# Reshaping a minibinder against an ABC transporter ATP-binding protein

The binder covered a surface of loops and short helical stretches on the ATP-binding protein of a Paracholeplasma ABC transporter. That surface offered hydrophobic side chains, exposed backbone and a scattering of charges to the two helices of a 72-residue minibinder.

Target sequence: MSLISLDNVGKSFKNQVVINQLNLTIDQGELMLLIGKNGSGKSTLLKLIAGIIPLTNGNIIRQFVRHSYLPEKIEMPLFINAFDYIKTIHEINQTMMDSRLIERLNLNLEKGIHQLSKGNQKRIMVYLCFSHQAELILLDEPFDGLDDETQDELILLIKEYQKKGQRLSSQHMNQKNSKIVKLG

Starting binder: PYYEYPFRVLVMGYGAMLRRQARKVEAAGGPTPEILKELAKLLRLFVEDLKRFYEKYKDTIPEWEEYLRRHQ

The predicted pose of the binder on its target:
Amino acid sequence: MSLISLDNVGKSFKNQVVINQLNLTIDQGELMLLIGKNGSGKSTLLKLIAGIIPLTNGNIIRQFVRHSYLPEKIEMPLFINAFDYIKTIHEINQTMMDSRLIERLNLNLEKGIHQLSKGNQKRIMVYLCFSHQAELILLDEPFDGLDDETQDELILLIKEYQKKGQRLSSQHMNQKNSKIVKLG
Amino acid sequence: PYYEYPFRVLVMGYGAMLRRQARKVEAAGGPTPEILKELAKLLRLFVEDLKRFYEKYKDTIPEWEEYLRRHQ
């Protein structure tokens, strides 16, 4: 069950090739590890998969309805009220606010996002990734900049998400649930 | 285009906040100094978030337009 397939995907920025003829699939319930030194195209690949930037060459087939993307840097409007921001996203996605997850991540939603600590802002982004029942979750350096408590919660959330996908996958067949992709 | 979704979230989010102020005006029988101050604050904040949105997506919009033109 392929959620996404990359066929000879390339991405270039002006004179610089960042991704060259990459073939890749991500199956339901699979955890994919991207390895490589900084500047090897990991963030670019995630953005291509998420549809944030267009590919230069090749083709991407997406077989999911909803995905979530956690960027390395905070990428939210900053001056909007945090509660209103989250509520609006839930309204657009037609999903229920998850009060248990809000409590687990110790979110403060009473202020404008810019008035919150960077840690709380990152935790809001984590909340948004795991609160919309996404079929594909893309995480770019997700542990960077998190305190220990939030890192532990994120580890648990990843395990819970993977276990849920493995249950769905095992209804069809036995599958390996992780792969390593080296870039660069 | 991927920037359409975050743009919609921004506009709808501020729209909901502004609509709450309009309902307060209706309930109060007219604008109050507190409602006017909050409205002015919301408009300033909206402008600031729009500037950040533009800076984040300004280079992506032309790239997507070129891609879509080639693949229609």
């Amino acid at each position: 069950m392929s959620l996404i397939s990359l066929d000879n995907v390339g991405k270039s920025f002006k004179n610089q090739v960042v991704i060259n003829q990459l073939n890749l699939t991500i199956d339901q319930g699979e955890l994919m590890l991207l390895i490589g030194k900084n500047g090897s195209g990991k963030s670019t690949l995630l953005k291509l998969i998420a549809g944030i930037i267009p590919l230069t060459n090749g083709n991407i087939i997406r077989q999911f309805v909803r995905h979530s993307y956690l960027p390395e840097k905070i990428e939210m409007p900053l001056f909007i009220n945090a509660f209103d921001y989250i509520k609006t996203i839930h309204e657009i996605n037609q999903t229920m606010m998850d009060s248990r997850l809000i409590e687990r991540l110790n979110l403060n939603l009473e202020k404008g996002i810019h008035q919150l600590s960077k840690g709380n802002q990152k935790r809001i982004m984590v909340y948004l990734c795991f609160s919309h029942q996404a079929e594909l979750i893309l995480l770019d350096e997700p542990f960077d900049g998190l305190d220990d408590e939030t890192q532990d919660e994120l580890i648990l959330l990843i395990k819970e998400y993977q276990k849920k996908g493995q249950r769905l996958s095992s209804q069809h067949m036995n599958q390996k649930n992780s792969k390593i992709v080296k870039l660069g | 285009p991927y920037y359409e979704y975050p743009f919609r979230v921004l506009v709808m989010g501020y729209g909901a906040m502004l609509r709450r102020q309009a309902r307060k005006v209706e309930a109060a029988g007219g604008p109050t100094p507190e409602i006017l101050k909050e409205l002015a604050k919301l408009l300033r904040l909206f402008v600031e978030d729009l500037k950040r949105f533009y800076e984040k997506y300004k280079d992506t919009i032309p790239e997507w337009e070129e891609y879509l033109r080639r693949h229609q």

All structures here were modeled, and every effect on binding is a prediction drawn from them, not a measurement. Each variant carried one swap and was compared with the template, the best design up to that point.

## Leu10→Glu

Leu10, in the binder's first helix, lay against target Pro77. The swap was predicted to be unfavorable. The variant could not be placed reliably on the target, perhaps because a carboxylate makes a poor partner for a nonpolar proline ring.

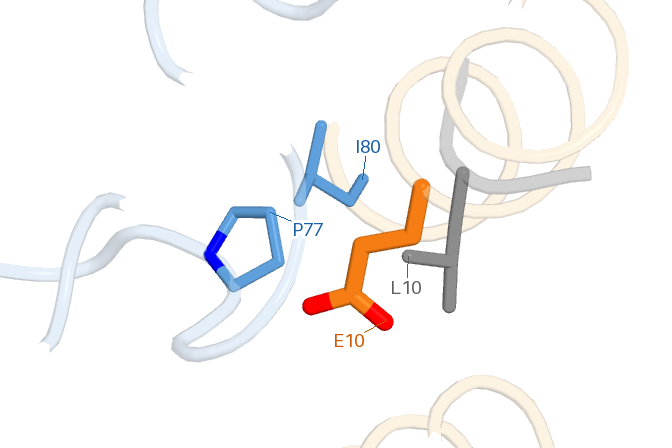
Leu10→Glu near target Pro77 and Ile80, with the old side chain gray, the new one orange and target residues blue. Only one of the repeated predictions is pictured each time, with dashes for its possible hydrogen bonds; the discussion ignores those that don't recur across predictions.

## Tyr14→Gln

Binder Tyr14 touched target Ile80 and hydrogen-bonded to its backbone. With glutamine in place, the binder was expected to bind worse. No dependable binding geometry emerged. Glutamine can form hydrogen bonds, so the missing aromatic ring was the likelier cause.

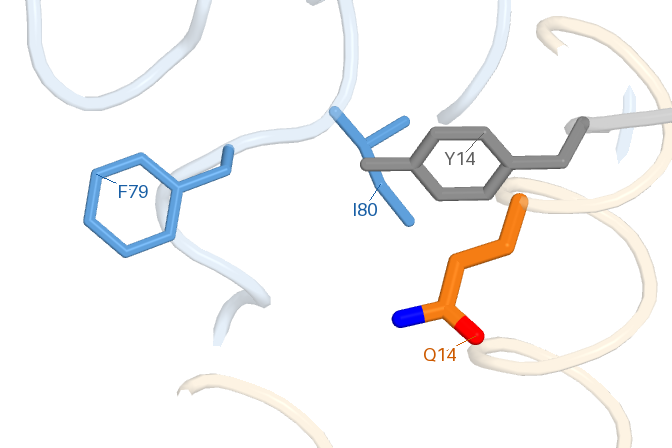
Tyr14→Gln beside target Phe79 and Ile80.

## Tyr2→Met

Near the binder's N-terminus, Tyr2 rested on target Ile52. Methionine made for a weaker predicted binder. Its placement was uncertain, suggesting that a flexible hydrophobic chain could not replace the flat ring.

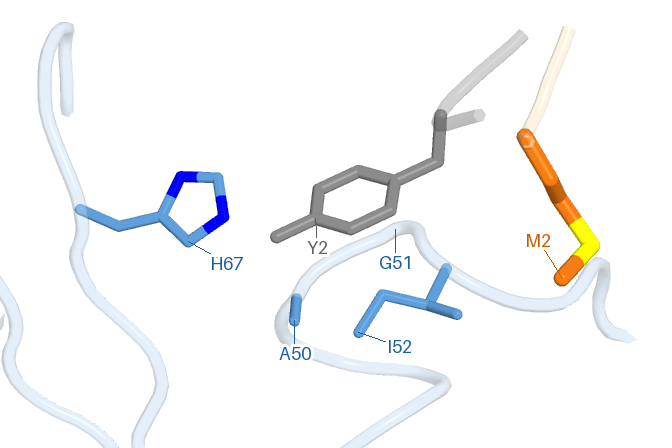
Tyr2→Met with target Ala50, Gly51 and Ile52.

## Glu63→Leu

Glu63, in the binder's second helix, had no consistent target contact at this stage. The leucine variant was predicted to bind worse. It yielded no trustworthy complex, and the known contacts did not explain why.

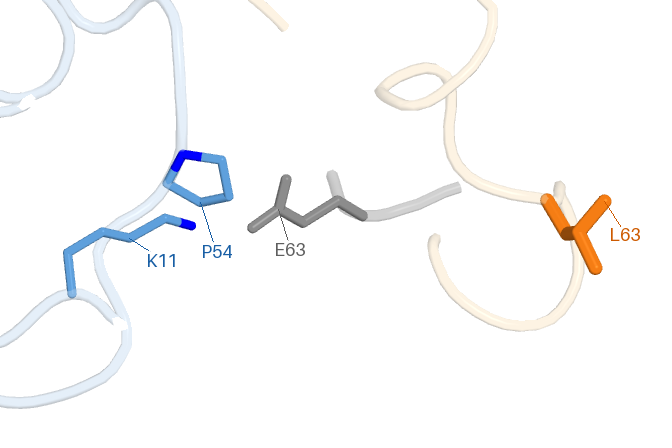
Glu63→Leu, overlaid on the template's pose, near target Lys11 and Pro54.

## Thr60→Ile

Thr60, also in the second helix, likewise lacked a steady partner. Predicted affinity improved after the swap, and this variant became the template. Ile60 grazed target Ile52 and Ile53. Replacing a hydroxyl with hydrocarbon probably suited that greasy patch, although the contact was light.

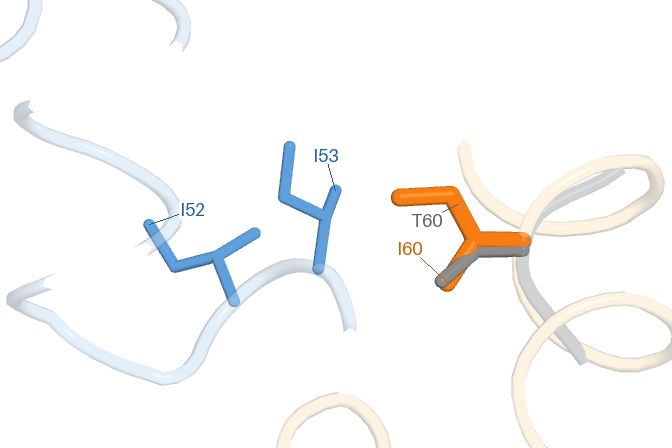
Thr60→Ile beside target Ile52 and Ile53.

## Asp49→Val

Binder Asp49 lay against target Pro77 and Phe79 and hydrogen-bonded to the backbone of Leu78, Phe79 and Ile80. Valine was strongly unfavorable in the prediction. The variant had no reliable docked position. A carboxylate can accept hydrogen bonds from consecutive backbone NH groups and valine's side chain cannot, so the swap probably removed an anchor.

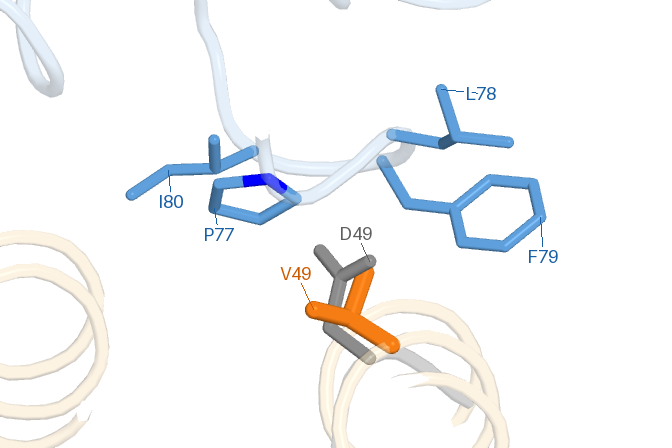
Asp49→Val, overlaid on the template's pose, at the target loop from Pro77 to Ile80.

## Glu63→Phe

In the current template, binder Glu63 formed a salt bridge with target Lys11 and touched Pro54. With phenylalanine there, modeled binding was worse. The ring met target Phe13 and Pro54, but the salt bridge was gone, and binder Trp64 lost its hold on target Ile52 and Ile53. Both hydrophobic replacements had fared poorly, suggesting that this position favored the acid.

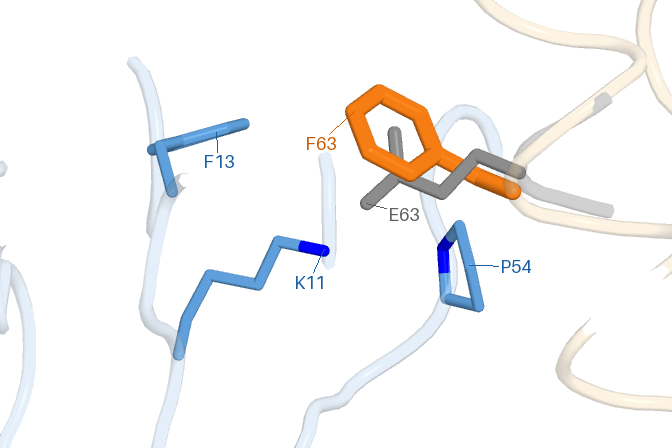
Glu63→Phe among target Lys11, Phe13 and Pro54.

## Ile60→Arg

Binder Ile60 made light contact with target Ile52 and Ile53. Arginine produced a weaker binder in the prediction. It brushed only Ile52, while binder Tyr2 left target Gly51 and binder Glu63 left Lys11 and Pro54. A long, charged side chain plausibly unsettled the hydrophobic patch and its neighbors.

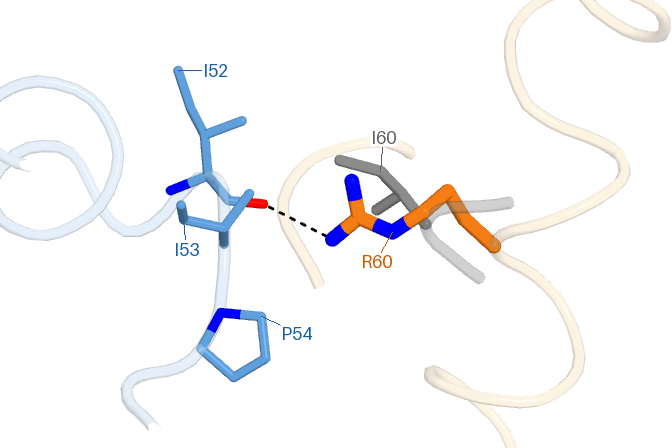
Ile60→Arg near target Ile52, Ile53 and Pro54.

## Met17→Ala

Met17, in the binder's first helix, lay across target Asn81 and Asp84. The alanine variant was expected to bind worse. Only a glancing contact with Asp84 remained, so a methyl group was probably too short to fill the space.

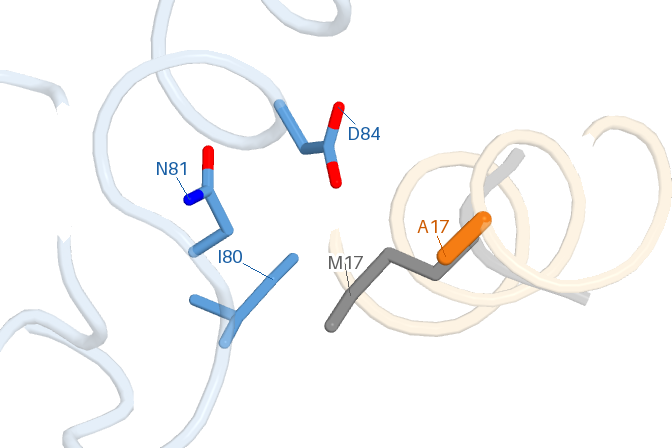
Met17→Ala with target Ile80, Asn81 and Asp84.

## Tyr67→Arg

Late in the binder's second helix, Tyr67 covered target Pro54 and Leu55. Predicted affinity fell sharply after the swap. Arginine found no lasting partner, and binder Trp64 stopped packing against target Ile52. Aromatic rings stack well on proline, and this one may also have steadied the neighboring tryptophan.

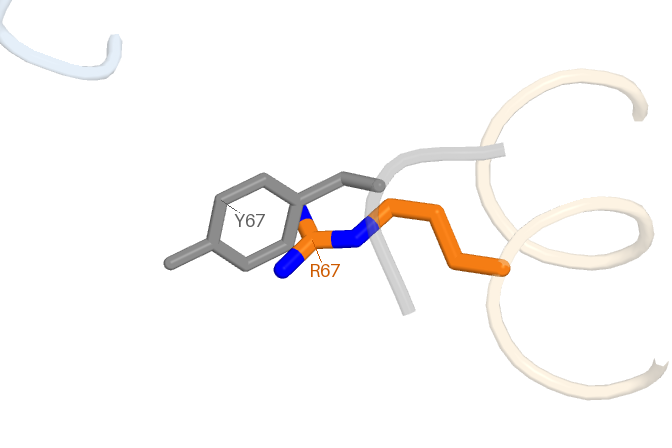
Tyr67→Arg, with the old binder overlaid on the new pose and no target residue close enough to draw.

## Arg20→Tyr

Binder Arg20 formed a salt bridge with target Asp84. Tyrosine was predicted to be highly unfavorable. The complex could no longer be modeled with confidence. Losing the charge pair probably hurt, and a rigid ring may have fitted badly as well.

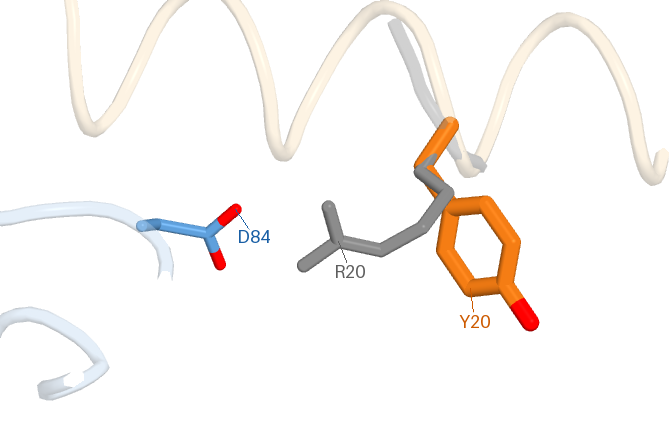
Arg20→Tyr, overlaid on the template's pose, opposite target Asp84.

## Tyr14→Phe

Binder Tyr14 still touched target Ile80 and hydrogen-bonded to its backbone. With phenylalanine in place, the binder was expected to bind better, and the variant became the template.

The ring now met target Phe79, as did binder Met17, which left Asn81 and Asp84. Binder Arg20 gained packing and a hydrogen bond with target Asn81, while binder Leu10 lost target Pro77. Taken with the glutamine variant, this suggested that the ring mattered more than the hydroxyl, whose removal may have let the side chains regroup around Phe79.

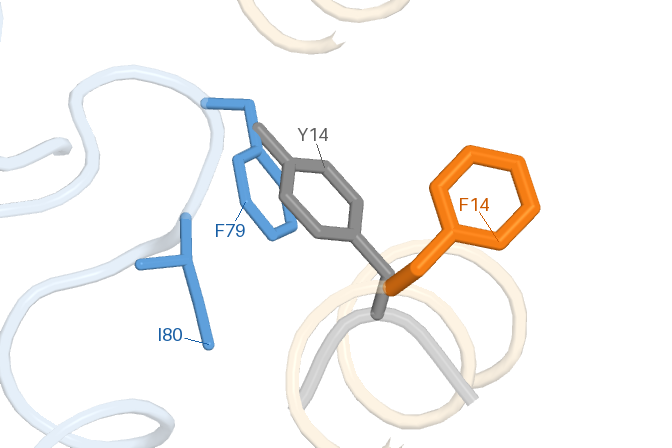
Tyr14→Phe beside target Phe79 and Ile80.

## Leu42→Ser

Leu42, in the binder's second helix, also pressed against target Phe79. Serine gave a tighter predicted binder and was carried forward. It only skimmed Phe79, but binder Lys41 gained contact with target His114, and binder Arg52 with target Leu78. The smaller residue may have relieved crowding and let the helix settle.

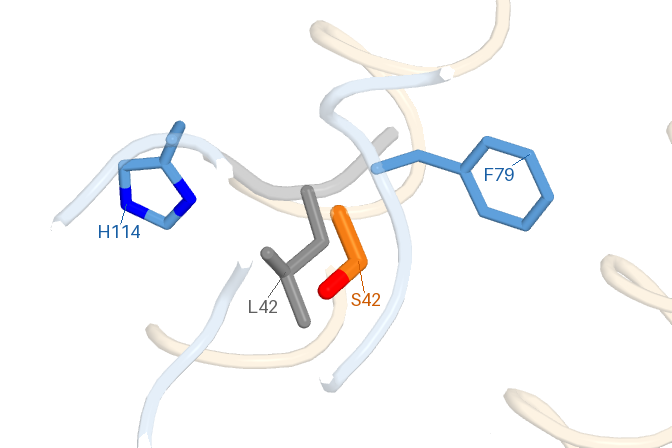
Leu42→Ser near target Phe79 and His114.

## Lys41→Glu

Binder Lys41 now leaned on target His114. The glutamate variant was predicted to bind about equally well, so the template was kept. Glu41 made no steady target contact, implying that the histidine contact had contributed little.

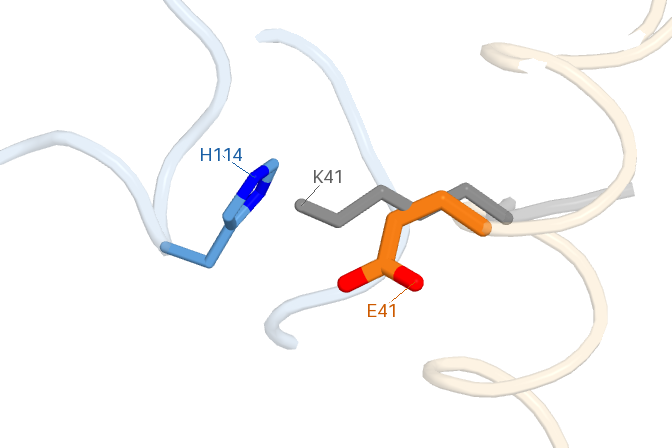
Lys41→Glu opposite target His114.

## Met12→Gln

Met12, in the binder's first helix, touched target Ile92. Predicted affinity was essentially unchanged, and methionine stayed. Glutamine kept the Ile92 contact, although binder Arg52 lost target Leu78. A polar side chain of similar length apparently served just as well here.

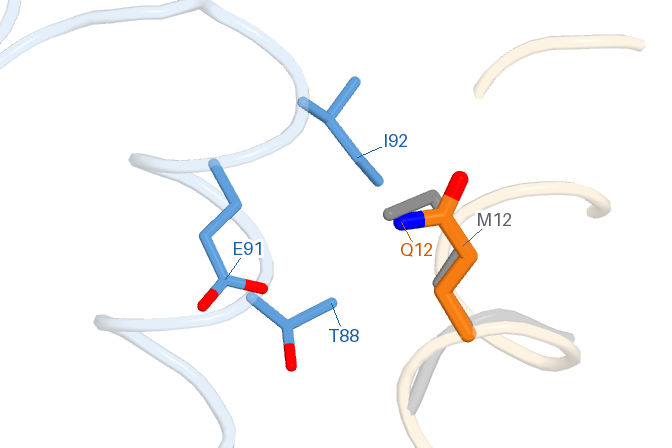
Met12→Gln with target Thr88, Glu91 and Ile92.

## Arg20→Met

Binder Arg20 by now paired its salt bridge to target Asp84 with packing and a hydrogen bond at Asn81. Methionine was computed to be unfavorable. It only brushed those two residues, and new packing between binder Lys56 and target Glu75 did not compensate. As with tyrosine, the likely deficit was the charged, hydrogen-bonding guanidinium group.

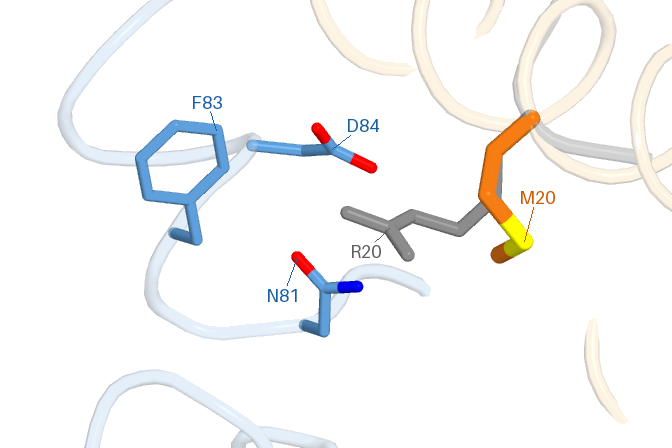
Arg20→Met near target Asn81, Phe83 and Asp84.

## Pro6→Val

Pro6, early in the binder's first helix, had no consistent target contact. With valine there, modeled binding was better, and the variant became the template. Val6 made no steady contact either, but binder Tyr2 exchanged its packing against target Gly51 for a backbone-to-backbone hydrogen bond. The benefit was probably indirect: removing proline restores a backbone NH and may have let the N-terminus shift.

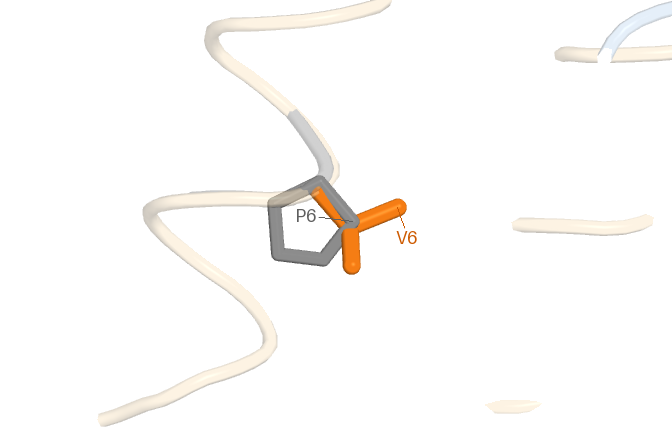
Pro6→Val, with no target residue close enough to draw.

## Tyr2→Ser

Binder Tyr2 rested on target Ile52, with its backbone bonded to Gly51. Serine made the binder weaker in the prediction. Position 2 lost steady contact, binder Ile60 left target Ile53, and binder Glu63 left Lys11 and Pro54. Together with the methionine result, this suggested that the ring helped seat this whole end of the interface.

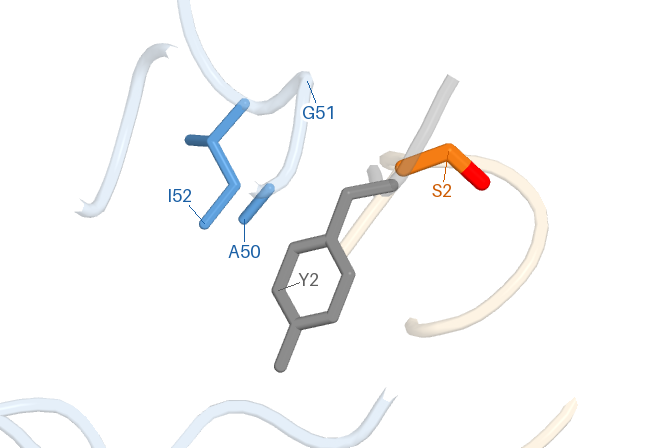
Tyr2→Ser with target Ala50, Gly51 and Ile52.

## The resulting design

The best design carried Pro6→Val/Tyr14→Phe/Leu42→Ser/Thr60→Ile. It was predicted to bind far better than the starting binder, and its interface was modeled with confidence.

Final binder: PYYEYVFRVLVMGFGAMLRRQARKVEAAGGPTPEILKELAKSLRLFVEDLKRFYEKYKDIIPEWEEYLRRHQ

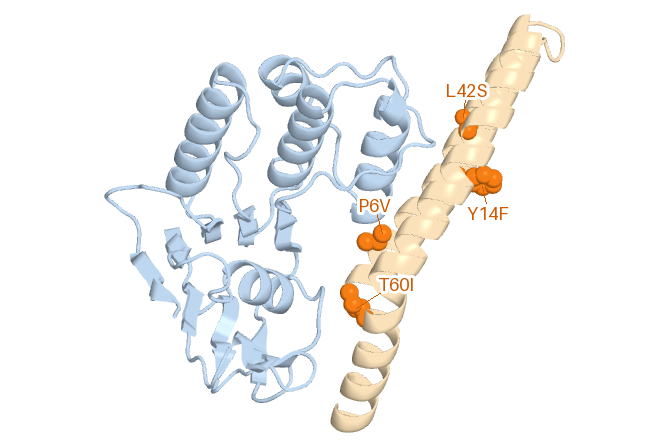
The final complex, with the target pale blue, the binder pale orange and the side chains changed from the start as orange spheres.

## What the predictions favored

At the target's Pro77–Ile80 loop, the predictions favored an aspartate at binder position 49 to engage the backbone, with Phe14 and Met17 against target Phe79 and a small residue at binder position 42. Beside that loop, target Asn81 and Asp84 called for the binder's Arg20.

The target's Gly51–Leu55 stretch favored the binder's aromatic Tyr2 and Tyr67 and hydrophobic Ile60, with Glu63 paired to nearby target Lys11. Valine did better than proline at binder position 6. Binder Trp64 lay along the same stretch, and binder Tyr5, Arg8 and Val9 covered target Ile92, but none of these was varied. Binder positions 12 and 41 each tolerated the swap tried.

The changes to avoid were charges facing nonpolar target surface, as at binder positions 10, 60 and 67, loss of the rings at 2 and 14, and shortening of Met17. Uncharged replacements for binder Asp49, Arg20 and Glu63 also lowered predicted affinity, even when they added hydrophobic surface.